# Fitting a Minibinder to a Skermanella Protein

Our target was a dinitrogenase iron-molybdenum cofactor biosynthesis domain-containing protein from Skermanella. Its binding site lay mostly on loops and strands, mixing leucines with charged side chains.

Target sequence: MRFALTSLDLETVTPHAGRCRSFLVFEAEAGDEPVKVKDLLLAEDQIFHVFESDGPHPLDEVKVVITGNAREKFIKKCASRGIQAVLTSETDPVAAIKGFFAGTLPAPAPLPEKCDHDH

Starting binder, 65 residues: MRYRKELDGYTIYAAITDDNKLFVAVYNQDDGRIEFFIAPVESYEGLLEKVERKALELIQKLRNQ

This is the structural model for those sequences.
Amino acid sequence: MRFALTSLDLETVTPHAGRCRSFLVFEAEAGDEPVKVKDLLLAEDQIFHVFESDGPHPLDEVKVVITGNAREKFIKKCASRGIQAVLTSETDPVAAIKGFFAGTLPAPAPLPEKCDHDH
Amino acid sequence: MRYRKELDGYTIYAAITDDNKLFVAVYNQDDGRIEFFIAPVESYEGLLEKVERKALELIQKLRNQ
């Protein structure tokens, strides 16, 4: 199955899923070593924060999105497209995917307290 | 390439994508707004200077919003 991981540095799992434009895409099955497929960069109008269409979206190719944190709106939008949103403080993409299959992912860190908007 | 720097309440990220594009992102730590620059890499010489120049442009774009 395919995984997308929110990644503002294209190396580690980062938070801010709803505004994130950049994802690491991996292919993995339980018990296998995850394999990097590509970097996925969304167009500005395809960032989930602003994407209101029911039409096709680049993230539709994945079953699971792993992120450092996300607001409920992002989680619901993923679910409406058949995508499971998974929140974790794990920053290593391979460890995050392995932890997903094992059910051992650590809890997400809180979002920054300075944020004045629902993100 | 991997680049991360904090400047004046902004976090700057930069990387080269797997299809050889320069990716620069600037995140406003106070309100969560993000701006991006993405373009094909034309030259690797002076790339760090280009990243820093683009990051300052993105910071200015966020300040003007």

On the target, loops supplied Leu8, Asp9, Leu10, Glu11, His16, Cys20 and Arg21, a helix supplied Arg19, and strands supplied Ser22, Lys38, Asp39 and Leu41. The binder met this surface mainly with three strands, helped by Arg2 and Asp18 in its loops.

Keep in mind that the structures were modeled, and every effect on binding was predicted from them rather than measured.

## Step 1: p.Phe23Leu

We began on the binder's third strand, where p.Phe23Leu was predicted to be a strongly affinity-enhancing change.

Phenylalanine had rested against target Leu8, Leu10, Ser22 and Leu41. Leucine kept only Leu10, while binder Thr17 picked up target Leu41. Perhaps the ring had crowded this patch, and a smaller hydrophobic side chain let the sheet settle. This variant became the current lead.

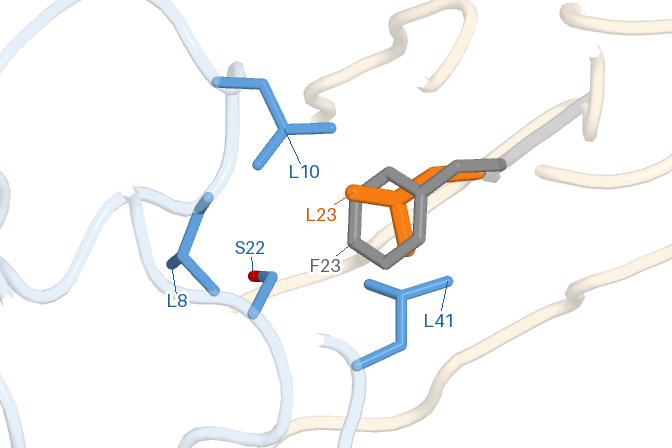
Binder p.Phe23Leu, with the old side chain gray, the new one orange, and target Leu8, Leu10, Ser22 and Leu41 blue. Here and below, any dashes link polar atoms that lie close in one sampled model; the text counts only contacts that most of the models share.

## Step 2: p.Asp18Ala

Swapping in p.Asp18Ala, in a binder loop, left a binder predicted to be weaker than the current lead.

Aspartate had sat near the like charge of target Asp39, but it had also packed against that residue and hydrogen-bonded to its backbone. Alanine retained only the main-chain hydrogen bond, and binder Thr17 lost target Leu41. Those losses apparently outweighed any relief from repulsion, so Asp18 stayed.

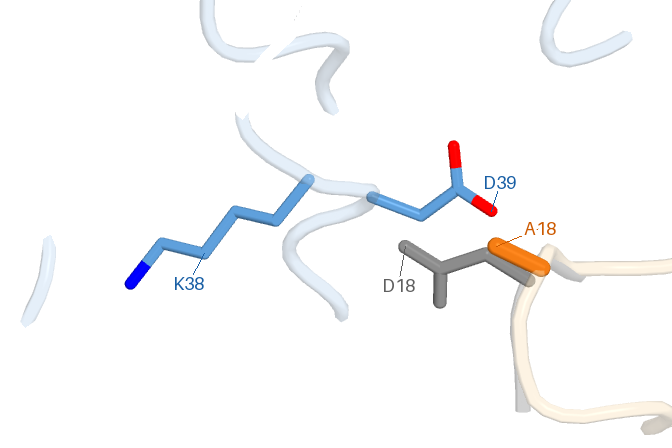
Binder p.Asp18Ala beside target Lys38 and Asp39.

## Step 3: p.Asp18Glu/p.Phe36Val

With p.Asp18Glu/p.Phe36Val, predicted affinity sank below that of the current lead.

Glutamate gained a salt bridge to target Lys36 but lost the side-chain hydrogen bond to the backbone of target Asp39. On the binder's fourth strand, Phe36 had covered target Leu8, Cys20 and Arg21, whereas valine reached only Arg21. New contacts elsewhere, with target Leu8, Thr14 and Pro15, did not compensate. Either replacement could have been responsible, and neither was kept.

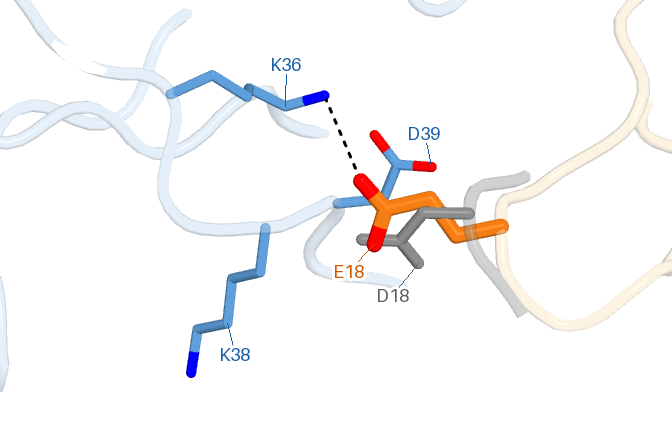
Binder p.Asp18Glu with target Lys36, Lys38 and Asp39.

## Step 4: p.Gln29Glu

In the modeled complex, p.Gln29Glu was an essentially affinity-neutral change.

This binder loop position only grazed target Pro112, before and after, so the new negative charge had no evident partner. Binder Ile34 lost its contact with target Arg19 at no apparent cost. The current lead stood.

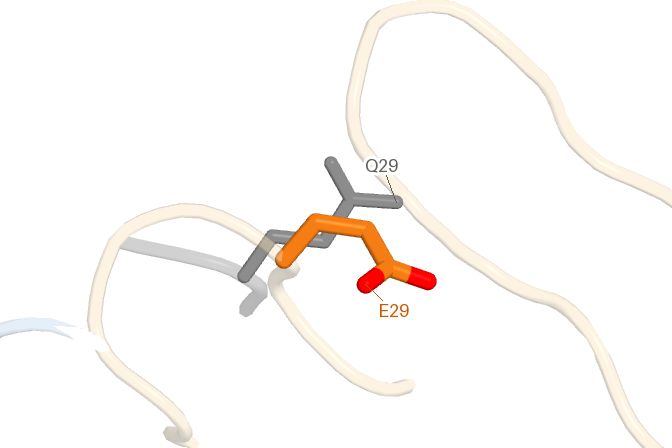
Binder p.Gln29Glu, with no target residue close enough to draw.

## Step 5: p.Gln29Met

Putting p.Gln29Met into the same loop was predicted to leave about as good a binder.

Methionine offered a flexible hydrophobic side chain, but like glutamine it merely brushed target Pro112. Presumably there was no pocket within reach to bury it in, and it was not carried forward.

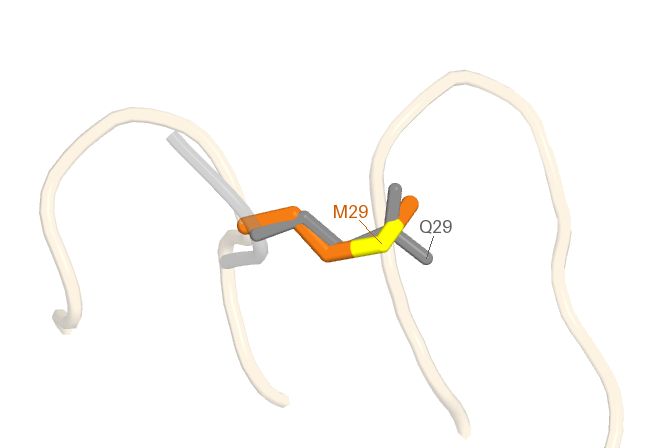
Binder p.Gln29Met, with no target residue near enough to show.

## Step 6: p.Gln29Lys

The p.Gln29Lys variant's computed affinity stayed roughly level with the current lead's.

Lysine made the same glancing contact with target Pro112. Acidic, hydrophobic and basic side chains had now behaved alike, suggesting that this position lay outside the working interface. The binder kept Gln29.

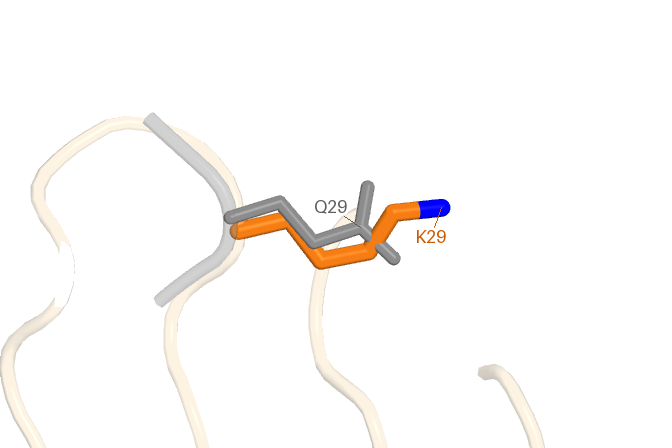
Binder p.Gln29Lys, too far from the target for any of its residues to appear.

## Step 7: p.Thr17Ser

On the binder's second strand, p.Thr17Ser was computed to be an affinity-enhancing change.

Threonine had touched target Leu10 and Leu41, while serine lay against target Asp39. Binder Lys21, Leu23 and Ala25 also gained contacts with target Leu41, Ser22 and Leu8, respectively. Dropping a methyl group while keeping the hydroxyl may have let the sheet seat more closely. Ser17 joined Leu23 in the current lead.

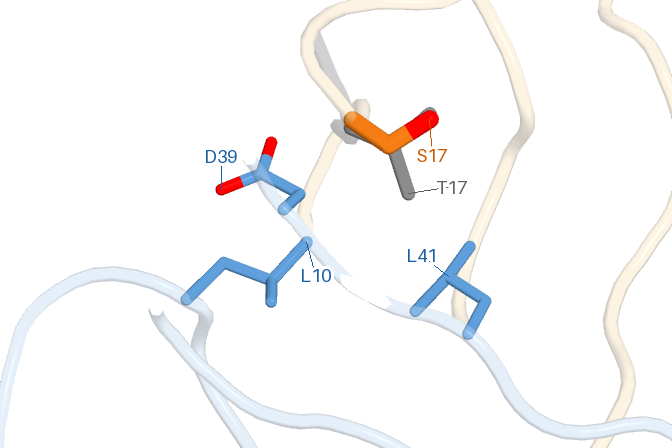
Binder p.Thr17Ser among target Leu10, Asp39 and Leu41.

## Step 8: p.Ile34Tyr

Introducing p.Ile34Tyr on the fourth strand left a weaker binder in the prediction.

Isoleucine had leaned on target His16 and Arg19. Tyrosine kept both, added target Cys20 and hydrogen-bonded to the backbone of each, while binder Ser17 gained target Leu41. These contacts did not explain the decline, though accommodating a bulky ring may have carried a cost. The replacement was dropped.

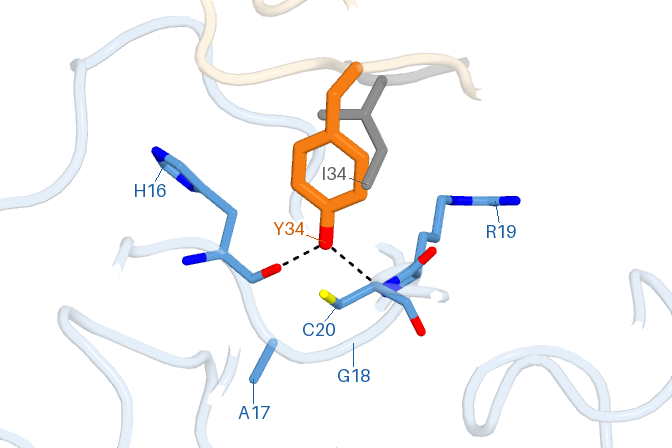
Binder p.Ile34Tyr against target His16, Ala17, Gly18, Arg19 and Cys20.

## Step 9: p.Leu48Arg

With p.Leu48Arg, expected affinity remained about level with the current lead's.

This position belonged to the binder's helix, and neither leucine nor arginine made lasting contact with the target. That probably explained why so large a chemical change mattered so little. Leucine remained.

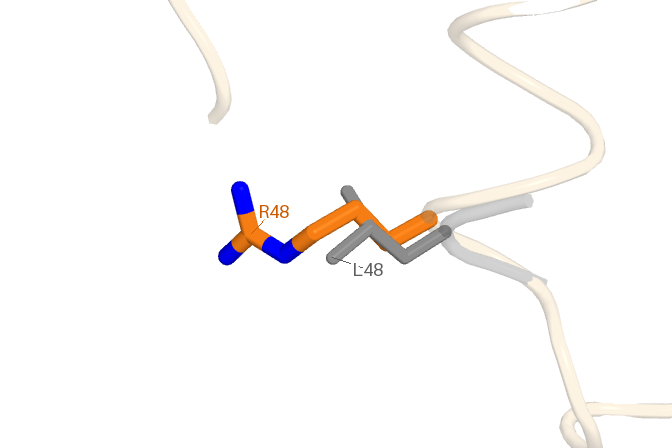
Binder p.Leu48Arg, with no target residue within drawing distance.

## Step 10: p.Arg4Lys

On the binder's first strand, p.Arg4Lys was modeled as a roughly affinity-neutral change.

Arginine had formed a salt bridge with target Asp9, and the shorter lysine found no stable partner. Meanwhile, binder Ser17 gained target Leu41. The bridge may have been worth little, as is common near solvent, or the new packing may have offset its loss. The current lead kept Arg4.

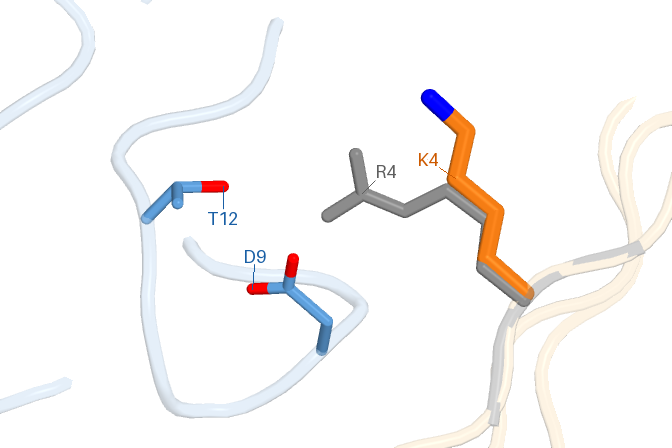
Binder p.Arg4Lys near target Asp9 and Thr12.

## Step 11: p.Asp18Lys

Swapping in p.Asp18Lys was predicted to weaken the binder's hold on the target.

You might have expected a positive charge to suit target Asp39, yet no salt bridge formed. Lysine kept only the main-chain hydrogen bond, giving up aspartate's packing against target Lys38 and Asp39 and its side-chain bond to the Asp39 backbone. As with alanine, local fit seemed to matter more than charge, and Asp18 was retained.

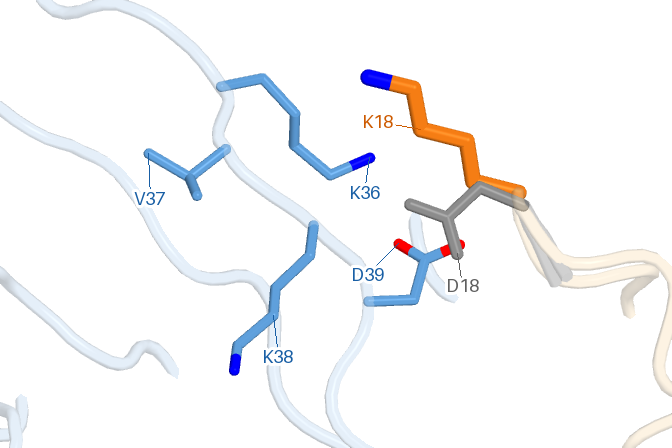
Binder p.Asp18Lys alongside target Lys36, Val37, Lys38 and Asp39.

## Step 12: p.Arg2Lys

The p.Arg2Lys variant's predicted affinity held close to that of the current lead.

In this binder loop, lysine preserved arginine's packing and salt bridge with target Glu11 but lost a hydrogen bond to the backbone of target Asp9. Binder Ser17 and Arg33 gained contacts with target Leu41 and His119, respectively. Either positive side chain appeared adequate, and the current lead was unchanged.

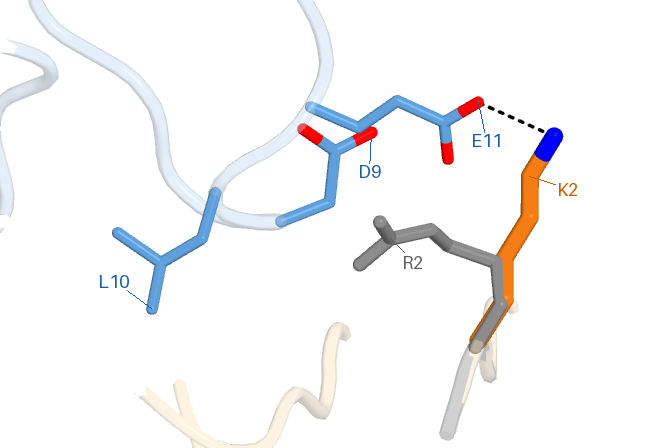
Binder p.Arg2Lys next to target Asp9, Leu10 and Glu11.

## Step 13: p.Ile34Asn

For the computed complex, p.Ile34Asn was close to affinity-neutral.

Isoleucine's packing against target His16 and Arg19 gave way to faint contacts with target Leu8, Arg19 and Cys20, while binder Tyr27 gained target Pro15. Hydrophobic packing here thus looked dispensable, with a modest polar residue tolerated better than tyrosine had been. Asparagine was not adopted.

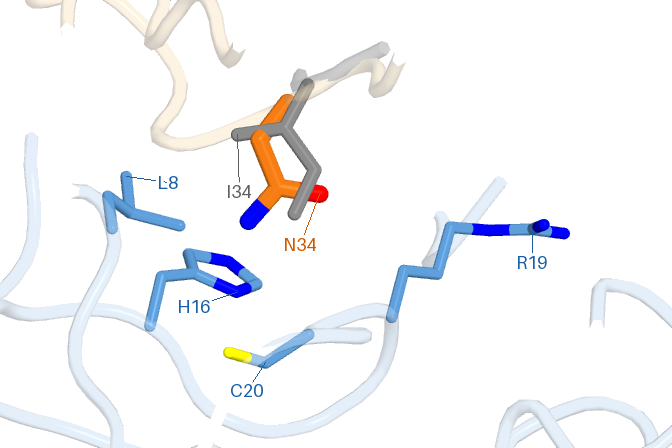
Binder p.Ile34Asn facing target Leu8, His16, Arg19 and Cys20.

## Step 14: p.Ser17Ile/p.Asp18Lys

Bringing in p.Ser17Ile/p.Asp18Lys left a binder predicted to be far weaker.

The variant could not be placed reliably on the target, so its contacts were unknown. Previously, binder Ser17 had touched target Asp39, and binder Asp18 had engaged target Lys38 and Asp39. Lysine alone had already been unfavorable, and a bulky, branched isoleucine beside it plausibly added crowding. Both were discarded.

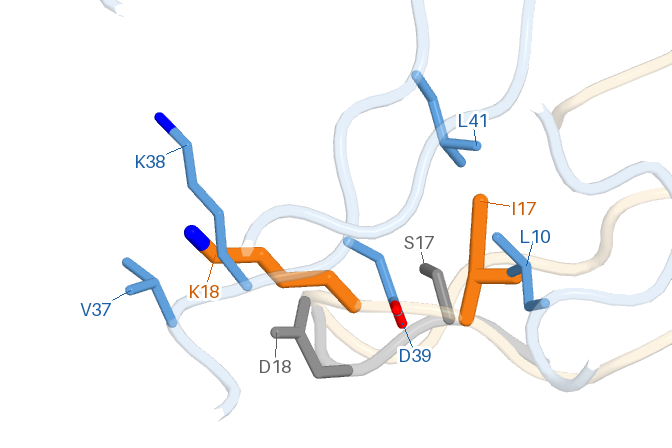
Binder p.Ser17Ile/p.Asp18Lys laid onto the earlier design's pose, with target Leu10, Val37, Lys38, Asp39 and Leu41.

## Step 15: p.Tyr27Glu/p.Ile34Val

With p.Tyr27Glu/p.Ile34Val, predicted affinity rose above that of the current lead.

On the binder's third strand, Tyr27 had only skimmed target Leu8, Pro15 and His16. Glutamate packed against His16 and hydrogen-bonded to it, a natural pairing of carboxylate and histidine. Valine preserved isoleucine's contacts with target His16 and Arg19 using less bulk, and binder Ser17 gained target Leu41. Neither replacement was tested alone, so the credit belonged to the pair, and both entered the current lead.

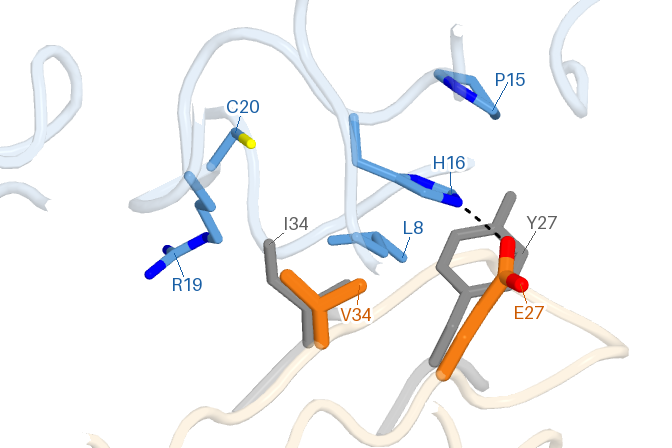
Binder p.Tyr27Glu/p.Ile34Val with target Leu8, Pro15, His16, Arg19 and Cys20.

## Step 16: p.Ala15Ile

On the binder's second strand, p.Ala15Ile was predicted to be an affinity-reducing change.

Alanine had rested on target Leu10, and isoleucine reached target Asp9 as well. Binder Glu27 and Val34 gained target Leu8, but binder Ser17 lost target Leu41. The larger side chain may have shifted the sheet into a poorer fit, and alanine stayed.

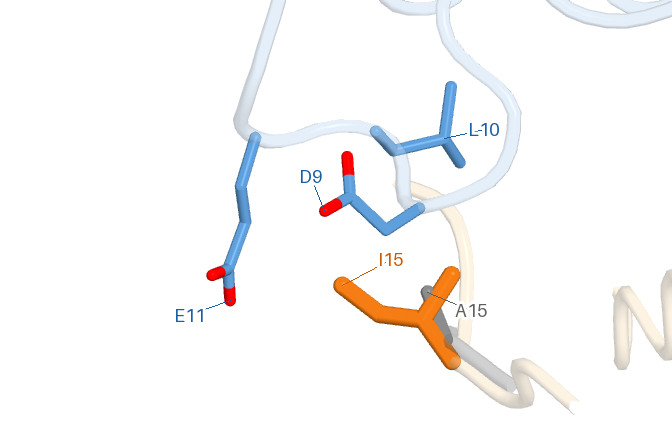
Binder p.Ala15Ile beside target Asp9, Leu10 and Glu11.

## What this target wanted from a binder

The best design came from step 15 and carried p.Thr17Ser/p.Phe23Leu/p.Tyr27Glu/p.Ile34Val. It was predicted to bind far better than the start, with a confidently modeled interface.

Final sequence: MRYRKELDGYTIYAAISDDNKLLVAVENQDDGRVEFFIAPVESYEGLLEKVERKALELIQKLRNQ

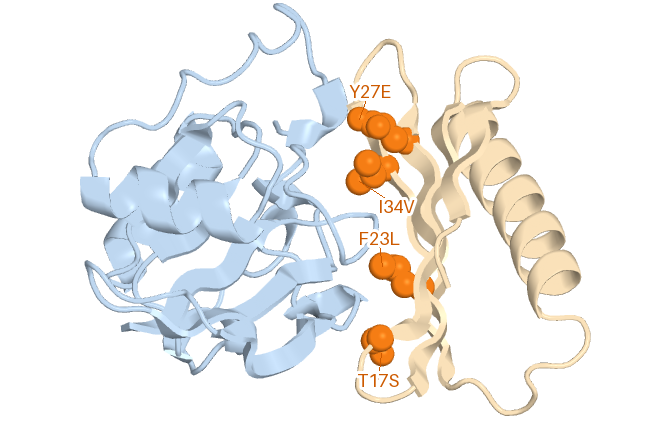
The whole final complex, with the target pale blue, the binder pale orange, and side chains that differ from the start as orange spheres.

The predictions favored compact side chains over the target's leucines. Binder Ala15 and Leu23 met target Leu10, binder Ala25 met target Leu8, and binder Ser17 lay against target Asp39 and Leu41. Around them, binder Tyr13, Lys21, Phe36 and Ile38 supplied further packing, although none was varied alone.

At the polar contacts, the predictions favored aspartate at binder position 18, bonded to the backbone of target Asp39, and accepted arginine or lysine at position 2, opposite target Glu11. They preferred binder Glu27 and Val34 together near target His16, which also made a backbone hydrogen bond with binder Gly32. The replacements tried at binder positions 4, 29 and 48 made little difference.

What they disfavored was extra bulk at binder positions 15, 17, 23 and 34, and giving up Asp18 merely because a like charge sat nearby. On this surface, a smaller side chain was often predicted to serve better than a larger one that touched more of the target.